# An antibody Fv against an Actinomycetota SCP2 domain-containing protein

A helix methionine, flanked by a phenylalanine and an arginine, lies at the centre of this site on an SCP2 domain-containing protein from Actinomycetota. The binder is an antibody Fv. All structures and binding effects described here are computed, and none has been measured.

Target sequence: MNDTRTIQFRVVMAKNDERVDGPDDADTVATIAKADAAMDPTVAFMRGKLKITGPTGPLFDALSSGRAAEVIARLLAG

Starting Fv: VH: EVQLQESGPGLVKPSQSLSLTCTVTGYSIADGIFWNWLRQLPGNKLEWMGYINDDGYAIYNPSLKRRISITRDTSKNQFFLQLNSVTTEDTATYYCARQEQDEHAAMDYWGQGTSVTVSS VL: DIQMTQTTSSLSASLGDRVTISCRASQDIEELLNWYQQKPDGTVKLLIYYADELESGVPSRFSGSGSGTDYSLTISNLDQDDIATYFCQQLANLPMTFGGGTKLEIK

Predicted complex (target, then binder):
């Protein structure tokens, strides 16, 4: 199972104001605007609001485990 | 035009595995779209089972999580459903459907449906 | 899971009539609601997405409305081709869930 690839999450709070979790050299970077960040992250991905660069595997692992929702909610709260 | 067609055995014995194929024509399953399995249980109960994406990663309905596997073969333009340890409660019409990655995220093309009976 | 309820399971109307099919969500789904038509032969077609937006190729006599937890599909000038079961589906949370369906019959 274990995908060793890494993921970084970004919540864009405002122009030039992003809250970030995860390594800067991550294999996958997932980015969502503040306005969309309360949405279920799997739904946000399906709707093209949670945007990624890199492979989708690390994102899908984080979605399936609930980690993506936890990280995005924490970044929102600050 | 995009067409989806389900195929597989119509009769499965309890405790065995149910395996279905969705064959897609008119569109490559590798092209960034979500490929879903759904089923209609008795009483018009439509249930989303899960989807697989263009990279081959899947998300499943938690109600099925230990029994379901969705896979694909891009060279044949097909994706597959496997449901393990079936019971008579898995008797349903099974559908495959395409879902676009856009702000509506709706299932715009569906297969014709295939009936599966699980008989004790 | 978000429960979707269509309290009317069967509806009978005449050609040319206007009917409204109701759908209620167990929580606010922020208009992330789709409507599907299932014909008697089992084929399924997307009609409405995002509560009130018509899918390409769907006649304008179909319309959707609603917000929050309460949604409806209206079919005007009923035609014989409208004999079908109609399902609402929410997209606000996974798993995606469907209403129990409303079967429309023309007398």

Numbering is sequential along each chain rather than by an antibody scheme. Binder residues are marked heavy-chain or light-chain, and unmarked residues belong to the target.

The central methionine is M46. At the start, CDR-H3 runs along F45, M46 and R47 and forms a salt bridge with K49. CDR-H2 covers T56, G57 and F60, while the light chain meets D40, T42, M46 and R47. Each variant is built on the best design so far, the incumbent, and compared with it.

Variant 1. Heavy-chain N53D with Q101M is predicted to compromise binding. Heavy-chain D53 gains a hydrogen bond to the T56 backbone but leaves F60. Heavy-chain M101 lies against F45 and M46 but lacks the amide that bonded to the F45 backbone. The pose shifts, and heavy-chain F34 and Y51 lose M46. Either mutation could be responsible, and neither is kept.

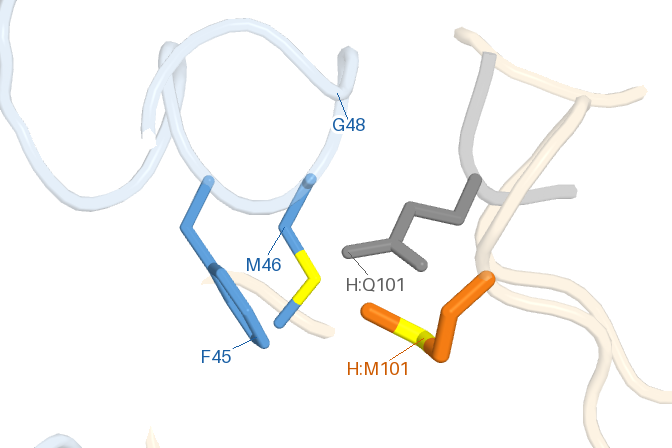
Heavy-chain Q101M near F45, M46 and G48, with the old side chain gray, the new one orange and target residues blue. These views use one predicted model apiece and draw its polar contacts as dashes; the text goes by what most predictions agree on, which may be fewer bonds.

Variant 2. What light-chain L32F does to predicted binding is weaken it. The CDR-L1 ring rests on R47 as leucine did, but light-chain L91 moves from R47 to M46, and heavy-chain Y57 loses its hydrogen bond to R5. The rigid ring may unsettle its neighbours without adding a useful contact. Leucine stays.

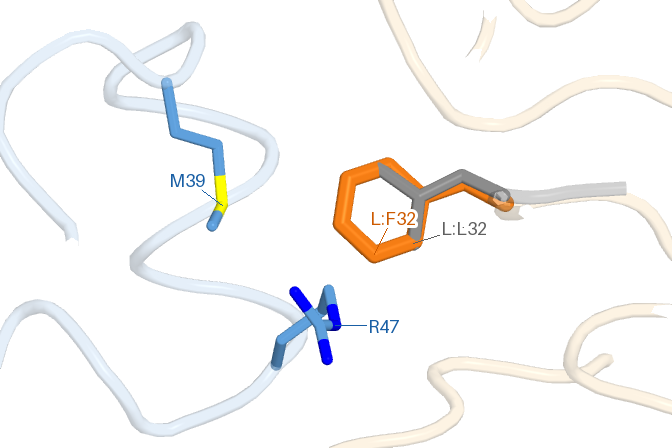
Light-chain L32F beside M39 and R47.

Variant 3. With heavy-chain I59T and Q101N plus light-chain L91F, the binder is expected to bind far worse. No reliable pose emerges, so the new contacts are unknown. The original residues met F60, the F45 backbone and R47, respectively. Threonine offers less nonpolar surface, asparagine has less reach and phenylalanine needs more room, but these effects cannot be separated. The incumbent stands.

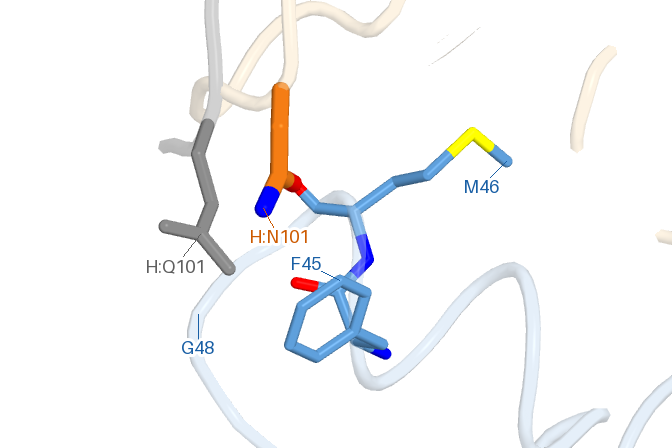
Heavy-chain Q101N near F45, M46 and G48.

Variant 4. Binding-wise, the variant with heavy-chain Q101S and light-chain L91I and A92I is severely impaired in the prediction. Its placement is also uncertain. Serine is probably too short to reach the F45 backbone, and the branched isoleucines may crowd CDR-L3, where alanine only grazed D40 and V43. All three are dropped.

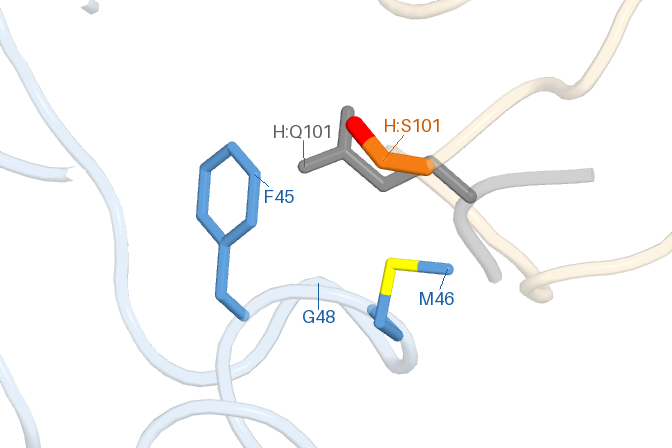
Heavy-chain Q101S with F45, M46 and G48.

Variant 5. With heavy-chain Y51F and I59Y in place, predicted binding stays about level. Heavy-chain F51 keeps M46 and F60, suggesting that the hydroxyl is dispensable. Heavy-chain Y59 extends beyond F60 to T42 and S64, while light-chain M96 loses M46. The wider contact brings no net gain, and the incumbent remains.

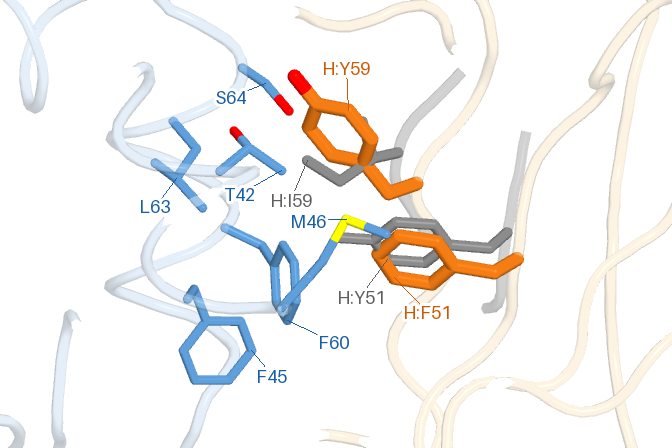
Heavy-chain I59Y and Y51F among T42, F45, M46, F60, L63 and S64.

Variant 6. Heavy-chain F34L, Y57D and I59L together appear to boost predicted binding. Heavy-chain D57 gives up the tyrosine's bond to R5 for hydrogen bonds with T56 and the G57 backbone, and still touches F60. A short carboxylate plausibly suits these closely spaced donors. Heavy-chain L59 adds T42 and S64 to its F60 contact. In CDR-H1, heavy-chain L34 keeps M46 and releases F45, which heavy-chain Q101 now lies against. The credit is shared, and all three enter the new incumbent.

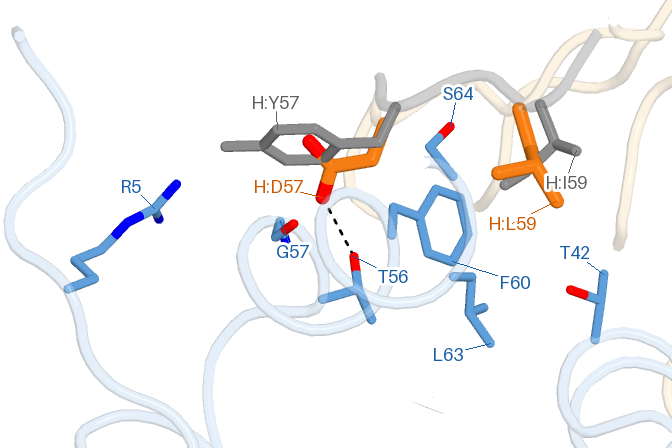
Heavy-chain Y57D and I59L near R5, T42, T56, G57, F60 and S64.

Variant 7. The computed effect of heavy-chain L59I with Q101F is to weaken binding sharply. No dependable pose results. Isoleucine was accommodated at heavy-chain 59 in the starting design, so suspicion falls more on the phenylalanine, which is bulky and cannot hydrogen-bond to the F45 backbone. That remains an inference, and both are discarded.

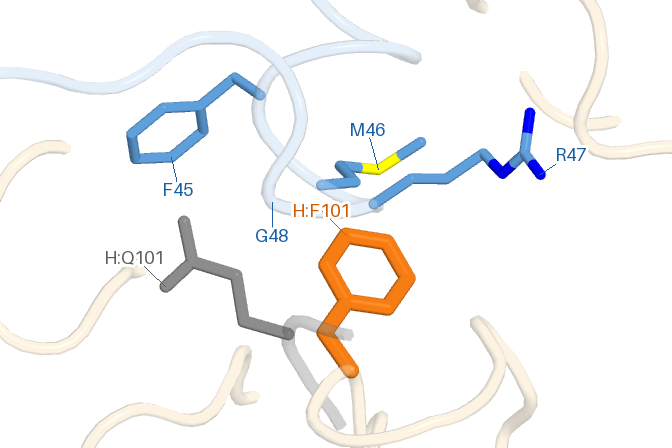
Heavy-chain Q101F near F45, M46, R47 and G48, with the variant laid onto the earlier design's pose.

Variant 8. With heavy-chain D55E, the binder is predicted to bind better. Glutamate keeps the hydrogen bonds to the side chain and backbone of T56 and also rests against that residue. The extra methylene probably supplies close contact while leaving the carboxylate well placed. This lone mutation joins the incumbent.

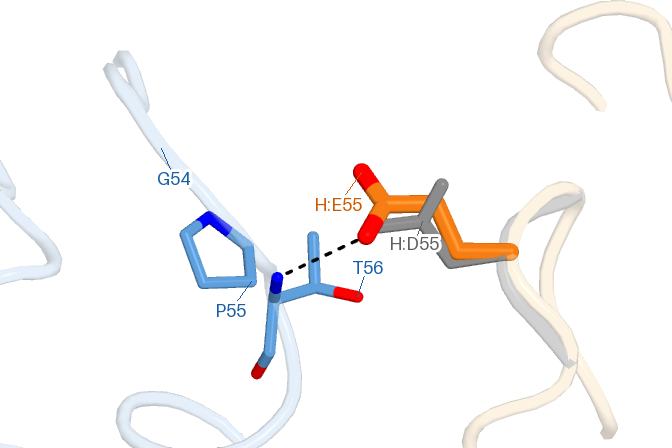
Heavy-chain D55E beside G54, P55 and T56.

Variant 9. The variant with heavy-chain Y51L and light-chain N93S shows improved predicted binding. Heavy-chain L51 keeps F60 but releases M46, as does light-chain M96, while heavy-chain L34 gains F45. Light-chain S93, like the asparagine, only brushes D40 and V43. Removing the ring may let the nonpolar side chains settle better, though the contacts do not clearly explain the gain. Both mutations carry forward.

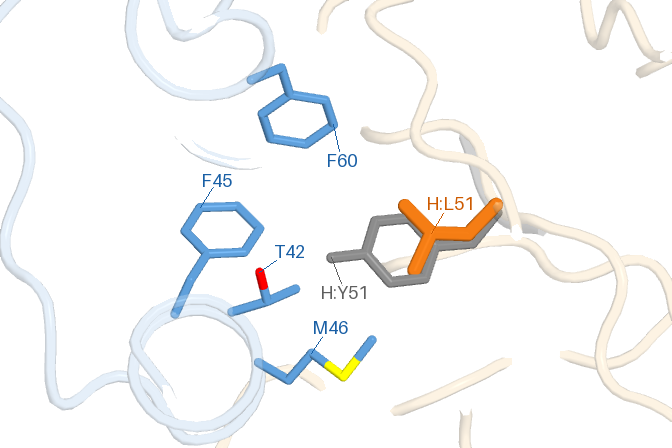
Heavy-chain Y51L near T42, F45, M46 and F60.

Variant 10. With heavy-chain D57R and light-chain L32N and S93D, predicted binding falls. Heavy-chain R57 forms salt bridges with D3 and D61, and light-chain N32 hydrogen-bonds to R47. However, the new arginine sits near the like-charged R5, and light-chain D93 near D40. Heavy-chain 55 and 57 both lose their hydrogen bonds to T56, with heavy-chain E55 pairing with R5 instead. The new bonds apparently fail to repay these costs, and the incumbent holds.

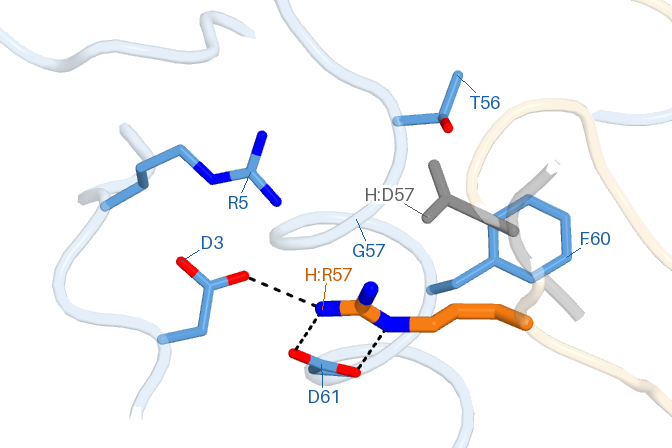
Heavy-chain D57R among D3, R5, T56, G57, F60 and D61.

Variant 11. Heavy-chain E55F with light-chain L91A is predicted to compromise binding severely. The ring touches T56 but cannot reproduce glutamate's hydrogen bonds. Light-chain A91 falls short of R47 and only skims V43, and the light-chain L94 backbone loses its bond to D40. Both ends of the interface seem to loosen, and neither mutation is retained.

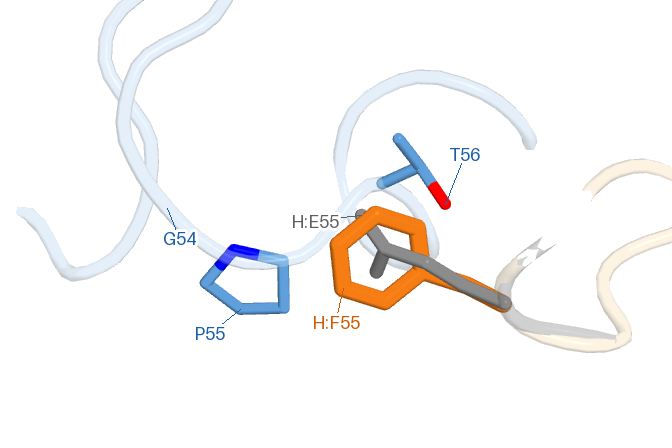
Heavy-chain E55F beside G54, P55 and T56.

Variant 12. What heavy-chain N53S and D102S plus light-chain S93F do to modelled binding is weaken it greatly. Heavy-chain S53 still bonds to T56, and heavy-chain S102 keeps the backbone bond to M46. Light-chain F93 makes only slight contact with V43. The likely damage lies next door: heavy-chain E55 loses its hydrogen bonds to T56, and light-chain L94 its bond to D40. The incumbent stays.

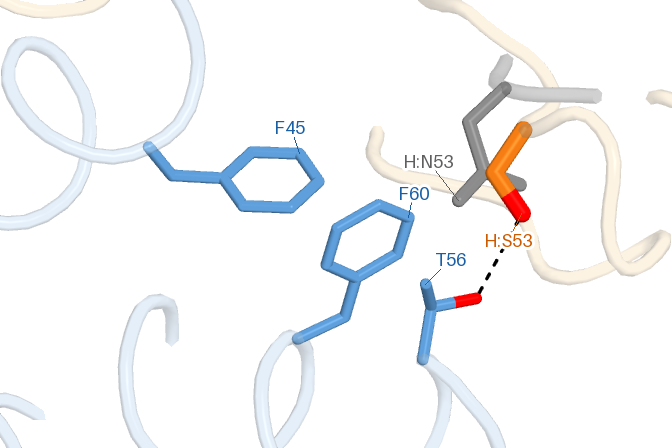
Heavy-chain N53S near F45, T56 and F60.

Variant 13. With heavy-chain E103W and A105Y, the binder is expected to bind much worse. It cannot be placed with confidence. In the incumbent, heavy-chain E103 bonds to R47 through its backbone and pairs with K49, while heavy-chain A105 fits against M46 and R47. Large rings remove the charge and probably overfill this close approach of CDR-H3. Neither is kept.

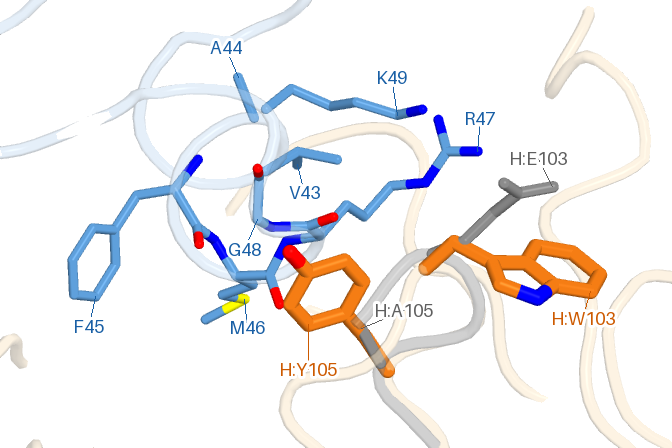
Heavy-chain A105Y and E103W along V43 to K49, with the variant laid onto the earlier design's pose.

Variant 14. Binding-wise, the light-chain L32M and Y50F variant is essentially unchanged in the prediction. Light-chain M32 largely withdraws from R47, while light-chain F50 in CDR-L2 closes in on it. One nonpolar contact with the arginine seems to replace another, and the incumbent remains.

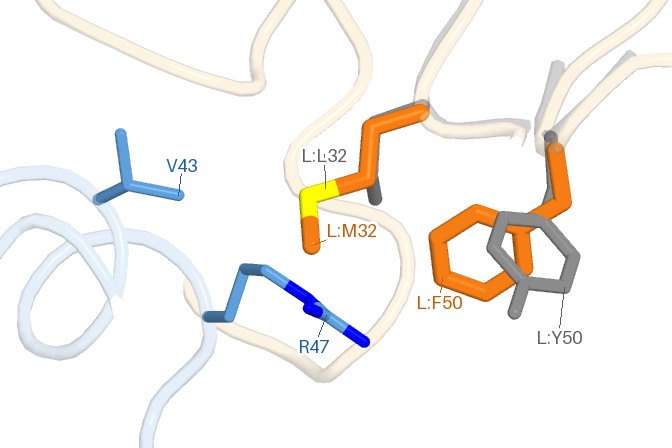
Light-chain L32M and Y50F near V43 and R47.

Variant 15. With heavy-chain D57E, L59F and D102S in place, predicted binding falls steeply. Heavy-chain E57 loses the aspartate's bonds to T56 and G57, and heavy-chain F59 trades L63 for F45 and T56 while keeping F60. Backbone bonds to M46, R47 and D40 also go. Heavy-chain S102 kept its M46 bond in variant 12, so the larger CDR-H2 residues may be displacing the binder. All three are dropped.

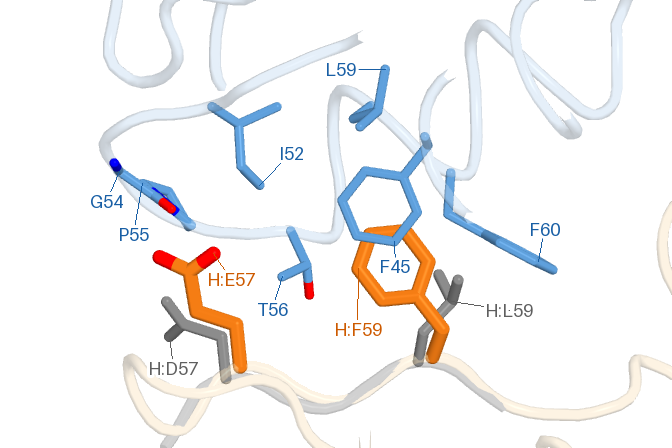
Heavy-chain L59F and D57E near F45, I52, T56 and F60, with the old binder laid onto the new pose.

Variant 16. Heavy-chain E55D, D57Y and L59I together are predicted to compromise binding heavily. These restore the starting residues. Heavy-chain D55 still bonds to T56, but heavy-chain Y57 exchanges the T56 and G57 bonds for one to R5, and heavy-chain I59 swaps L63 for T42. Heavy-chain L34 loses F45 and heavy-chain L51 loses F60, suggesting that these leucines depend on the reshaped CDR-H2. The incumbent stands.

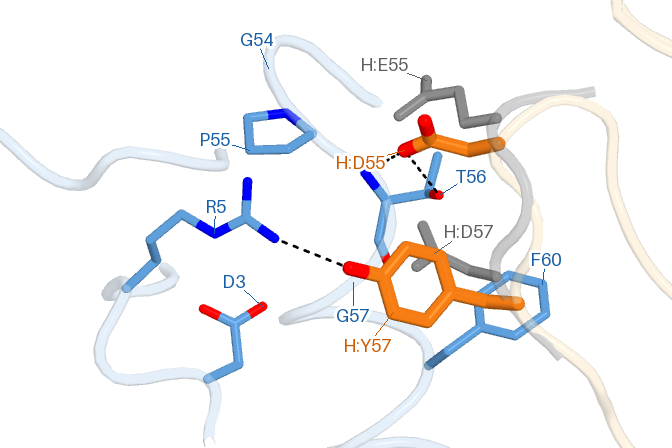
Heavy-chain D57Y and E55D near R5, P55, T56, G57 and F60.

Variant 17. The computed effect of heavy-chain N53R is to weaken binding greatly. Asparagine hydrogen-bonded to T56 and touched F60, whereas arginine lies against I52 and T56 without that bond. Heavy-chain E55 loses T56 altogether. The long, positive side chain probably disrupts the polar cluster around the threonine, and asparagine stays.

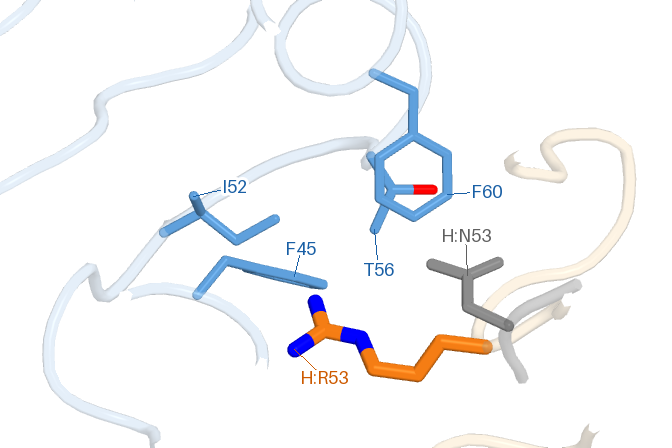
Heavy-chain N53R among F45, I52, T56 and F60.

The best design overall is variant 9, carrying heavy-chain F34L, Y51L, D55E, Y57D and I59L and light-chain N93S. Its modelled interface is confident, and it is predicted to bind far better than the start.

Final Fv: VH: EVQLQESGPGLVKPSQSLSLTCTVTGYSIADGILWNWLRQLPGNKLEWMGLINDEGDALYNPSLKRRISITRDTSKNQFFLQLNSVTTEDTATYYCARQEQDEHAAMDYWGQGTSVTVSS VL: DIQMTQTTSSLSASLGDRVTISCRASQDIEELLNWYQQKPDGTVKLLIYYADELESGVPSRFSGSGSGTDYSLTISNLDQDDIATYFCQQLASLPMTFGGGTKLEIK

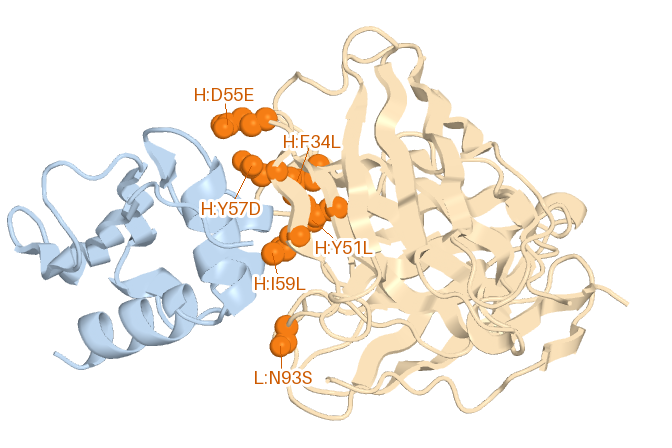
The whole final complex, with the target pale blue, the binder pale orange and side chains that differ from the start as orange spheres.

Around T56 and G57, the predictions favor a hydrogen-bonding cluster of heavy-chain N53, E55 and D57. Every variant that breaks the bonds between heavy-chain E55 and T56 fares worse. Over the nonpolar surface of F45, M46, F60 and L63, they favor leucines at heavy-chain 34, 51 and 59, though none is tested alone.

Along F45 to K49, the predictions favor the original CDR-H3: an amide at heavy-chain 101, backbone bonds from 102 and 103, an acid at 103 facing K49 and a small residue at 105. Every variant replacing heavy-chain Q101 does worse, although each also carries other mutations. On the light-chain side, leucines at 32 and 91 suit R47, and light-chain L94 holds D40 through its backbone while resting on T42 and M46.

The predictions argue against arginine at heavy-chain 53 and phenylalanine at light-chain 32. On the weaker evidence of combined mutations, they also disfavor added rings in CDR-H3, like charges beside R5 or D40, and peripheral salt bridges gained at the expense of T56.